User: The target is a NIPSNAP family protein from Microbacterium, and the binder is a nanobody.

Target sequence: MITVHLRYEIDPEQLDAFTEYGREWIRLVTKLGGTHHGYFLPSEGDSDEAFALFTFPSLAEYEAYRSASMVDPECLAAFELARRTRCIRRYERRFLTPLFS

Starting nanobody: QVQLVESGGGLVQAGDSLRLSCAASGRTSFLDVMAWFRQAPGKEREFVAAISLLFGKTYYADSVRGRFTISKDNAKNTVNLRMNSLKSEDTAIYYCAADSNDYYLFMGYYDEIDYWGQGTQVTVSS

The predicted pose of the binder on its target:
Amino acid sequence: MITVHLRYEIDPEQLDAFTEYGREWIRLVTKLGGTHHGYFLPSEGDSDEAFALFTFPSLAEYEAYRSASMVDPECLAAFELARRTRCIRRYERRFLTPLFS
Amino acid sequence: QVQLVESGGGLVQAGDSLRLSCAASGRTSFLDVMAWFRQAPGKEREFVAAISLLFGKTYYADSVRGRFTISKDNAKNTVNLRMNSLKSEDTAIYYCAADSNDYYLFMGYYDEIDYWGQGTQVTVSS
């Protein structure tokens, strides 16, 4: 099991676009074989920071997901939404071992 | 918050080989892709080669495929471009580039790429 942690730096003026991006990726990660644990949007404190977490059975299956996302029409539409709106300034990716119990 | 520093440029003869290096420093854990671009005098900047930093997959422009090899050195946070069988047409300023989203590179949205080096001159004379 490997959990992917994403830390986003977002444009707060584009929070609605980022929220739609997050809703799409919750569904798209699941479609492509992962388990999504949710997007976490700014609430208190910094208004330009958001997080997401999802899990794949292995790094190899995460790699297959990334490759599939580059040709899947729905994934491409989600990437284009982020590009067009500039809602994501940059993001960090980390790989973690999950401890669910 | 990523800095890219190119090295290895210079003057060589046609048919020679040359190795460029790009060292990345700062918050490099965000990066998905590193790439080489070049710009000849009076021409637009063009893609040369790219490498996925996580998976190691490589990509090449048609004009350099078979002659150039991109590789990464994870121990040094360095990406290298080995250029064999150099031609006068390869004369350009070579730029290292990096991005947290490989989508922009592969879809040709080069203006969206986050980080650029200052460039290193490669001159190929006959």

How does this design sit on the target?

Advisor: Every structure and outcome here comes from computation, with no affinity measured. Numbering runs sequentially along each chain rather than by an antibody scheme.

In the nanobody's CDR1, Arg27 forms a salt bridge with target Glu92, Phe30 rests against that glutamate, and Asp32 pairs with target Arg66 and Arg93. In CDR2, Leu54 and Phe55 gather around target Tyr62. CDR3 reaches from the target strand carrying Tyr91 to the helix carrying Phe79, Glu80 and Arg83. This design is the reference until a candidate outranks it.

User: What about Phe55 to Tyr? The phenylalanine lies against target Tyr62, Glu63 and Arg66.

Advisor: The candidate ranks worse. It has no reliable pose, so the cause is uncertain, but the added hydroxyl may be hard to accommodate there.

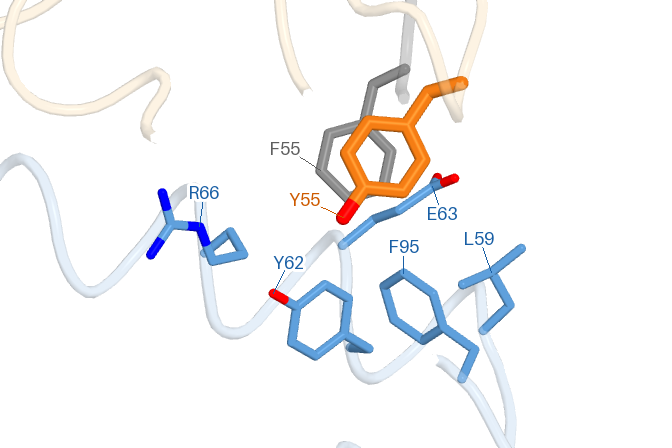
Phe55 to Tyr near target Tyr62, Glu63 and Arg66, with the old side chain gray, the new one orange and target residues blue. Here and below, any dashes link polar atoms that lie close in one sampled model; only those that persist from model to model count as bonds in the text.

User: And Phe30 to Leu with Tyr109 to Ile? These rings touch target Glu92 and Arg83, respectively.

Advisor: The modelled interface deteriorates, and the nanobody cannot be placed with confidence. Smaller branched side chains may cover these surfaces less well than rings, though either mutation could be responsible.

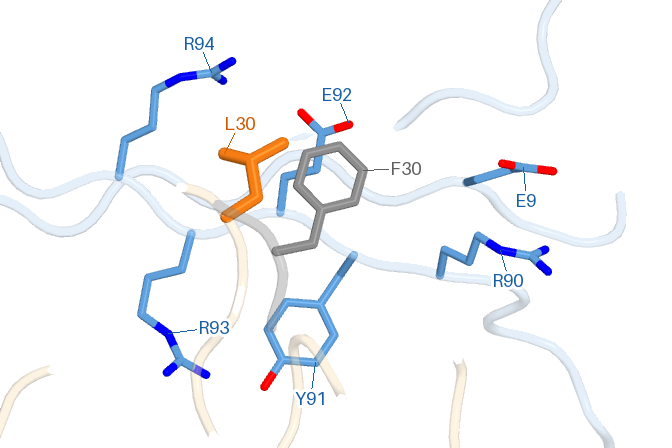
Phe30 to Leu beside target Arg90, Tyr91 and Glu92.

User: Suppose Phe55 to Tyr, beside target Tyr62, comes with Tyr104 to Trp, where the tyrosine leans on target Arg83?

Advisor: That ranks worse than the reference, with no dependable pose. Tyr55 is unfavorable alone, so the result shows only that Trp104 does not rescue it.

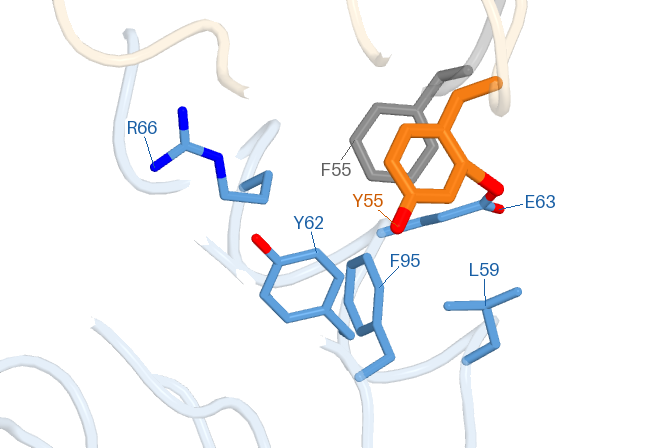
Phe55 to Tyr among target Leu59, Tyr62, Glu63 and Arg66.

User: How about Phe30 to Trp and Glu112 to Asp? Phe30 meets target Glu92, while Glu112 in CDR3 pairs with target Arg86.

Advisor: The ranking is about the same, and the reference stays. Both replacements keep those contacts. Binder Tyr115 gains a hydrogen bond to target Arg90, while binder Arg27 loses its salt bridge and binder Phe55 leaves target Arg66, so gains and losses may cancel.

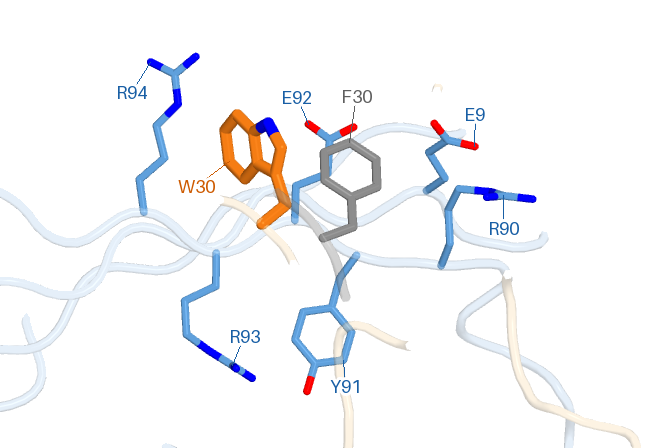
Phe30 to Trp near target Glu9, Tyr91 and Glu92.

User: What of Tyr103 to Trp with Tyr104 to Phe? Tyr103 touches target Phe79 and hydrogen-bonds to target Glu80, and Tyr104 meets target Arg83.

Advisor: The pair is predicted to be harmless, but offers no advantage and is not kept. Trp103 trades the hydrogen bond for packing across target Phe79, Ala82 and Ile88, while Phe104 has no lasting contact. Binder Phe106 and Met107 gain contacts as Leu54 and Ser100 lose some, suggesting a roughly even exchange.

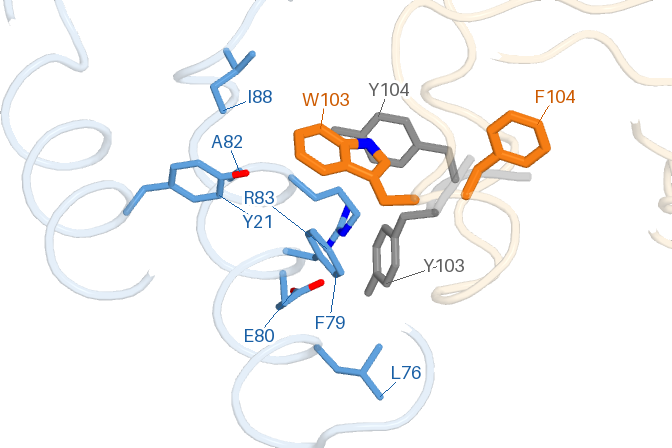
Tyr103 to Trp and Tyr104 to Phe around target Phe79, Glu80, Arg83 and Ile88.

User: And Phe30 to Met with Tyr103 to Phe, changing the residues on target Glu92 and on target Phe79 and Glu80?

Advisor: This combination is predicted to be harmful, and its pose is uncertain. Phe103 lacks the hydroxyl that bonds to target Glu80, and Met30 lacks a ring; either loss could matter.

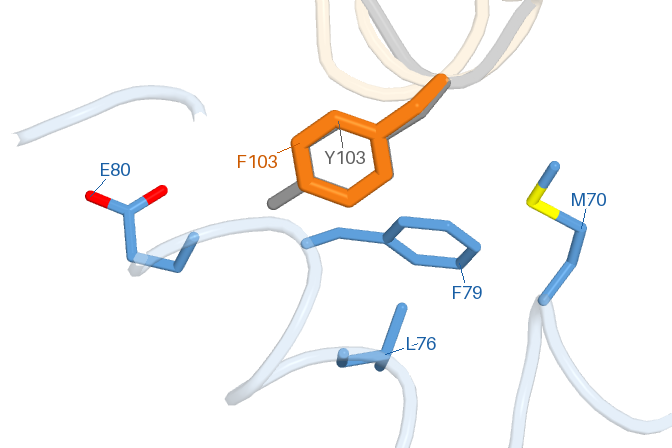
Tyr103 to Phe, overlaid on the reference pose, near target Phe79 and Glu80.

User: What happens with Asp102 to Thr and Tyr104 to Ile? Asp102 forms a salt bridge with target Arg66, and Tyr104 touches target Arg83.

Advisor: The candidate ranks about level, so neither mutation is carried forward. Thr102 settles against target Met70, and Ile104 finds no steady partner. The old contacts appear dispensable, or the new packing makes up for them.

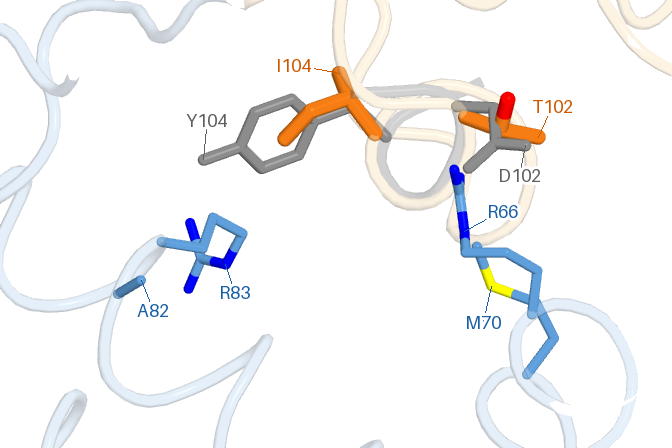
Asp102 to Thr and Tyr104 to Ile with target Arg66, Met70 and Arg83.

User: What about Phe106 to Leu and Met107 to Tyr? Neither CDR3 residue holds a consistent contact with the target.

Advisor: The modelled interface improves, and this candidate becomes the reference. Leu106 sits against target Met70, while Tyr107 hydrogen-bonds to that methionine's backbone and touches target Leu76. Engaging this hydrophobic patch probably explains the gain, though the credit belongs to the pair.

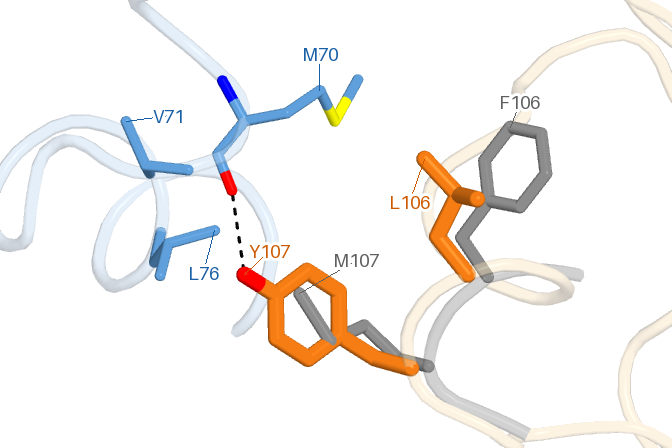
Phe106 to Leu and Met107 to Tyr beside target Met70, Val71 and Leu76.

User: From there, how do Phe55 to Met and Tyr103 to Trp fare? Phe55 still meets target Tyr62, Glu63 and Arg66. Tyr103 now touches target Met70, Leu76 and Phe79 while bonding to target Glu80.

Advisor: Predicted affinity decreases sharply, and no trustworthy pose emerges. Trp103 is tolerated in an earlier candidate, which casts suspicion on Met55, but tryptophan might also fit poorly alongside the new Leu106 and Tyr107.

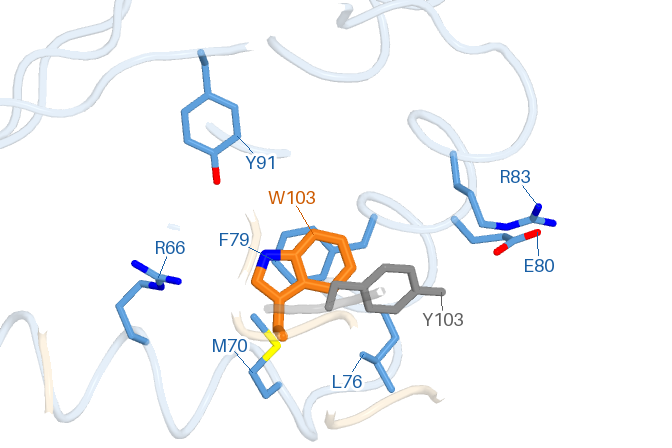
Tyr103 to Trp, overlaid on the reference pose, among target Met70, Leu76, Phe79 and Glu80.

User: And Arg27 to Asp with Ser29 to Tyr in CDR1? Arg27 pairs with target Glu92, and Ser29 only grazes target Arg93.

Advisor: The modelled interface holds about steady, leaving the reference in place. Asp27 makes no persistent contact, but Tyr29 hydrogen-bonds to target Glu92, perhaps compensating for the lost salt bridge.

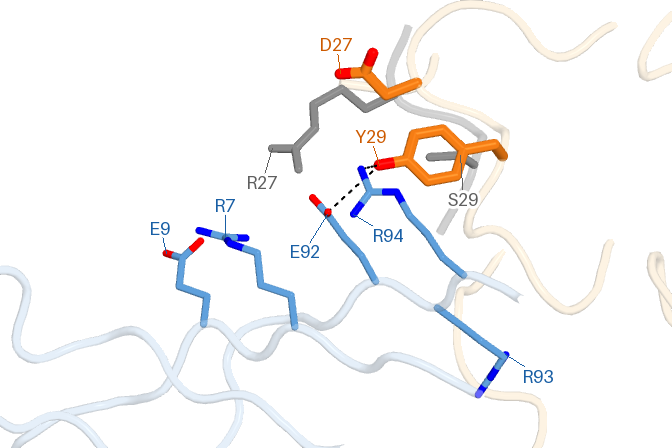
Arg27 to Asp and Ser29 to Tyr near target Arg7, Glu92 and Arg93.

User: What does Phe55 to Tyr do alone on this reference, where the ring still lies against target Tyr62, Glu63 and Arg66?

Advisor: It ranks far worse. Without a credible pose, contacts cannot explain why, but setbacks in both backgrounds suggest that this site disfavors a hydroxyl at the ring's tip.

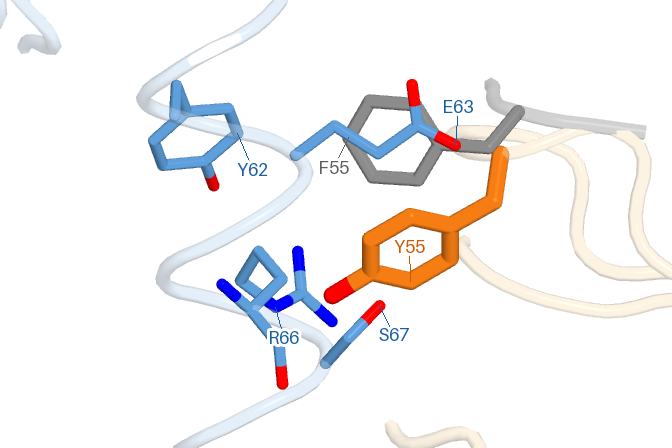
Phe55 to Tyr, overlaid on the reference pose, beside target Tyr62, Glu63, Arg66 and Ser67.

User: How about Tyr104 to Asp and Tyr109 to Thr? Both tyrosines rest on target Arg83.

Advisor: The modelled interface deteriorates severely, and the placement becomes unreliable. Aromatic rings pack well against arginine, and a negative charge apparently cannot substitute here. Other candidates tolerate losing Tyr104, so the trouble may be the aspartate, the loss of Tyr109, or removing both rings together.

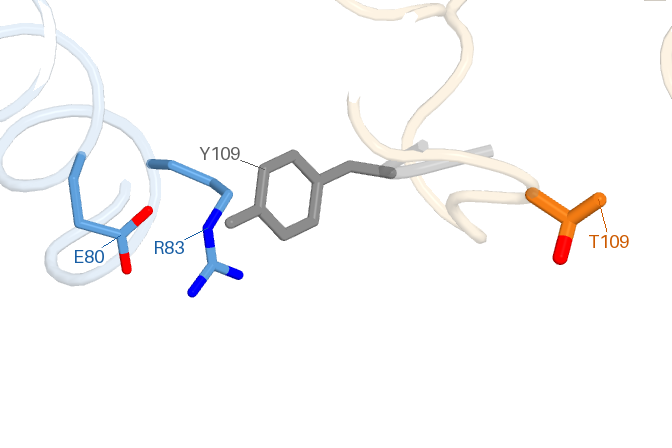
Tyr109 to Thr, overlaid on the reference pose, near target Glu80 and Arg83.

User: What about Asn101 to Phe? This CDR3 asparagine touches target Tyr91.

Advisor: Predicted affinity increases greatly, making this the new reference. Phe101 contacts target Ile88 as well as Tyr91, and a large nonpolar ring probably suits those neighbors better than a polar amide. The effect extends to CDR1, where Ser29 now touches and hydrogen-bonds to target Glu92 and Phe30 reaches target Glu9. Here a single mutation accounts for the gain.

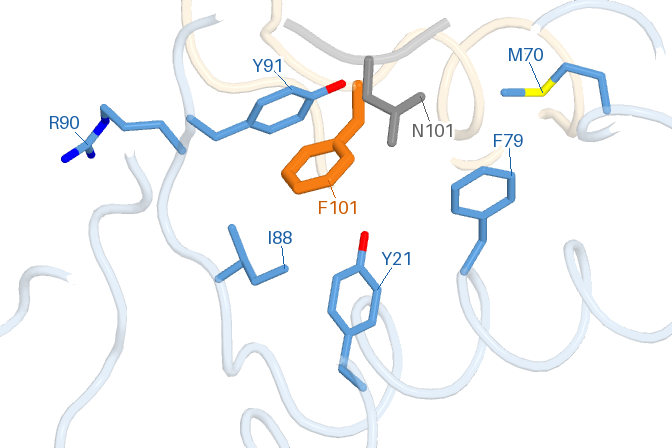
Asn101 to Phe among target Phe79, Ile88 and Tyr91.

User: And Ser52 to Gly with Asp102 to Ala? Ser52 in CDR2 has no regular target partner, and Asp102 pairs with target Arg66.

Advisor: The candidate ranks better, and both mutations join the reference. Ala102 touches target Met70, while Gly52 still has no steady contact. Binder Phe101 gains packing with target Phe79, although binder Asp32 and Ser100 lose hydrogen bonds involving target Tyr91. A small nonpolar residue may let CDR3 settle onto the hydrophobic surface, but glycine could also contribute by changing loop shape.

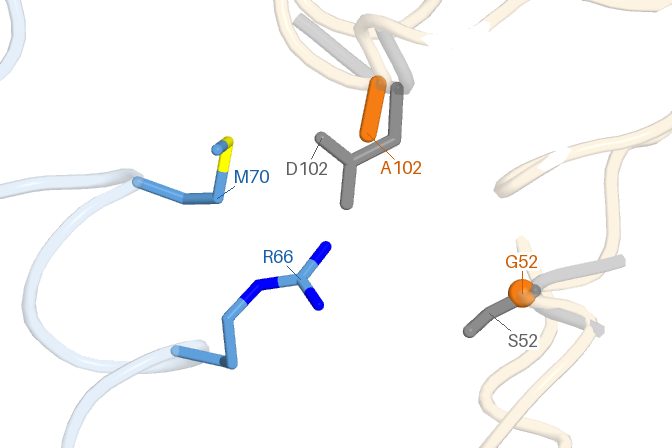
Asp102 to Ala and Ser52 to Gly, shown with target Arg66 and Met70.

User: What does Tyr104 to His do, given the tyrosine's contact with target Arg83?

Advisor: It is predicted to be roughly neutral and is not adopted. His104 keeps that contact, so a smaller ring seems sufficient. Binder Arg27 and Asp114 lose salt bridges to target Glu92 and Arg90, and binder Phe101 leaves target Phe79, without evident cost.

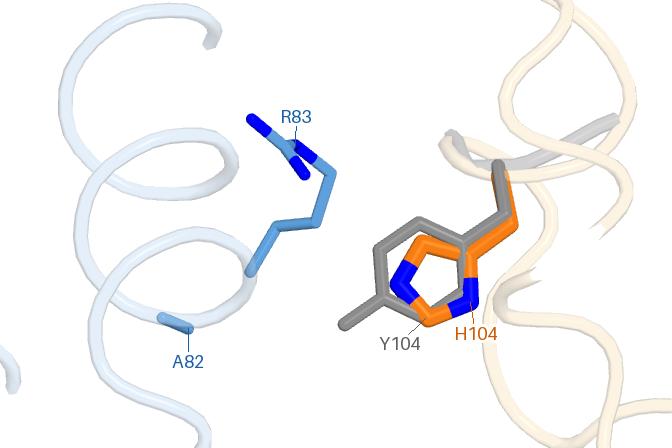
Tyr104 to His beside target Ala82 and Arg83.

User: What of Phe30 to Val and Tyr107 to Ile? Phe30 now spans target Glu9, Arg90, Tyr91 and Glu92. Tyr107 bonds to the backbone of target Met70 and touches target Leu76.

Advisor: Together they are predicted to be very harmful, with no convincing pose. Valine probably cannot cover the same strand surface, and isoleucine has no hydroxyl for the hydrogen bond. Their separate effects are unknown.

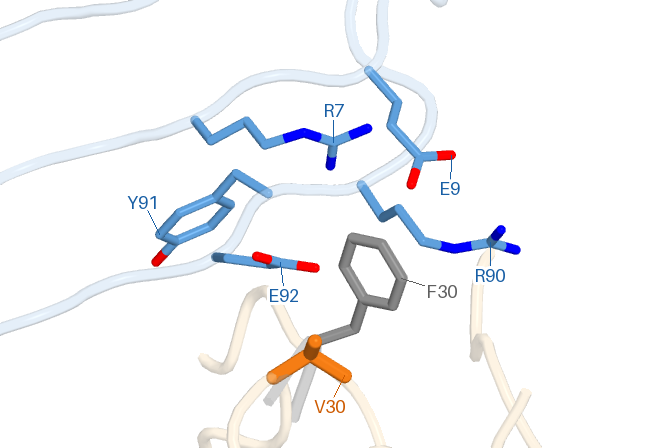
Phe30 to Val near target Glu9, Arg90, Tyr91 and Glu92.

User: How about Tyr103 to Val with Glu112 to Tyr? Tyr103 lies against target Leu76, Phe79 and Glu80, bonding to the glutamate. Glu112 forms salt bridges with target Arg83 and Arg86.

Advisor: That candidate ranks far worse. Val103 retains only target Phe79. Tyr112 touches both arginines and hydrogen-bonds to target Arg83, but carries no charge. Binder Tyr104 adds contacts with target Phe79 and Arg83, apparently too little to offset the reduced packing and lost charge pairing.

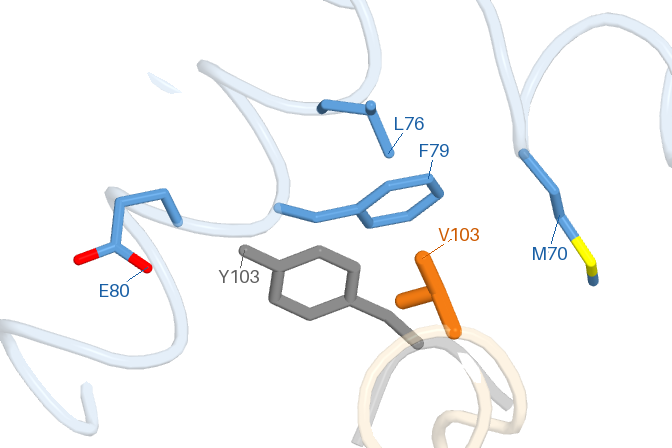
Tyr103 to Val among target Leu76, Phe79 and Glu80.

User: And Glu112 to Asp alone, where the glutamate pairs with target Arg83 and Arg86?

Advisor: Predicted affinity is essentially unchanged, so the reference stands. Asp112 preserves both salt bridges, suggesting that charge matters more here than side-chain length.

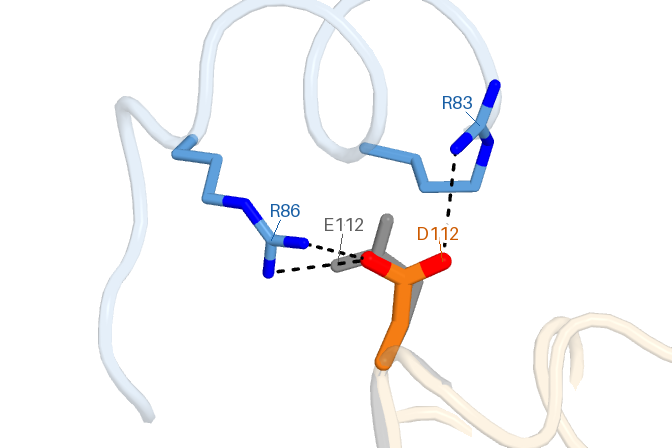
Glu112 to Asp beside target Arg83 and Arg86.

User: Which design is best overall, and what does this target want from a binder?

Advisor: The best carries Ser52 to Gly, Asn101 to Phe, Asp102 to Ala, Phe106 to Leu and Met107 to Tyr. It ranks far better than the start and has a confidently predicted interface.

Final nanobody: QVQLVESGGGLVQAGDSLRLSCAASGRTSFLDVMAWFRQAPGKEREFVAAIGLLFGKTYYADSVRGRFTISKDNAKNTVNLRMNSLKSEDTAIYYCAADSFAYYLLYGYYDEIDYWGQGTQVTVSS

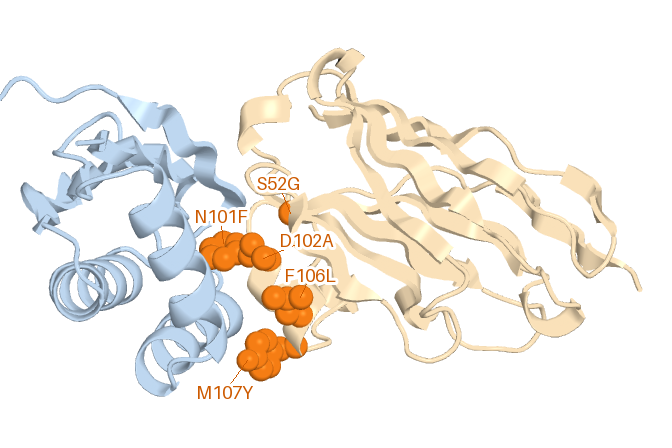
The whole final complex, with the target pale blue, the binder pale orange and side chains that differ from the start as orange spheres.

The predictions favor a CDR3 that covers the target's hydrophobic surface. The clearest case is binder Phe101 against target Phe79, Ile88 and Tyr91. Around target Met70 and Leu76, they favor a small Ala102, an aliphatic Leu106 and a hydrogen-bonding Tyr107, though that evidence comes from paired mutations. Binder Tyr103 combines packing with a bond to target Glu80.

Around that core, they favor phenylalanine at binder position 55, aromatic rings at 30 and 109, and an acid at 112 facing target Arg83 and Arg86. Binder Asp32 and Leu54 also carry contacts, but their replacement is untested. Binder position 104 accepts several side chains, and the salt bridges from Arg27 and Asp102 appear replaceable.

The firmest warning is against tyrosine at binder position 55. Candidates that remove the ring at 30, 55, 107 or 109, or shrink Tyr103, also rank worse, always with another mutation present, so the predictions favor keeping those rings while adding nonpolar packing nearby.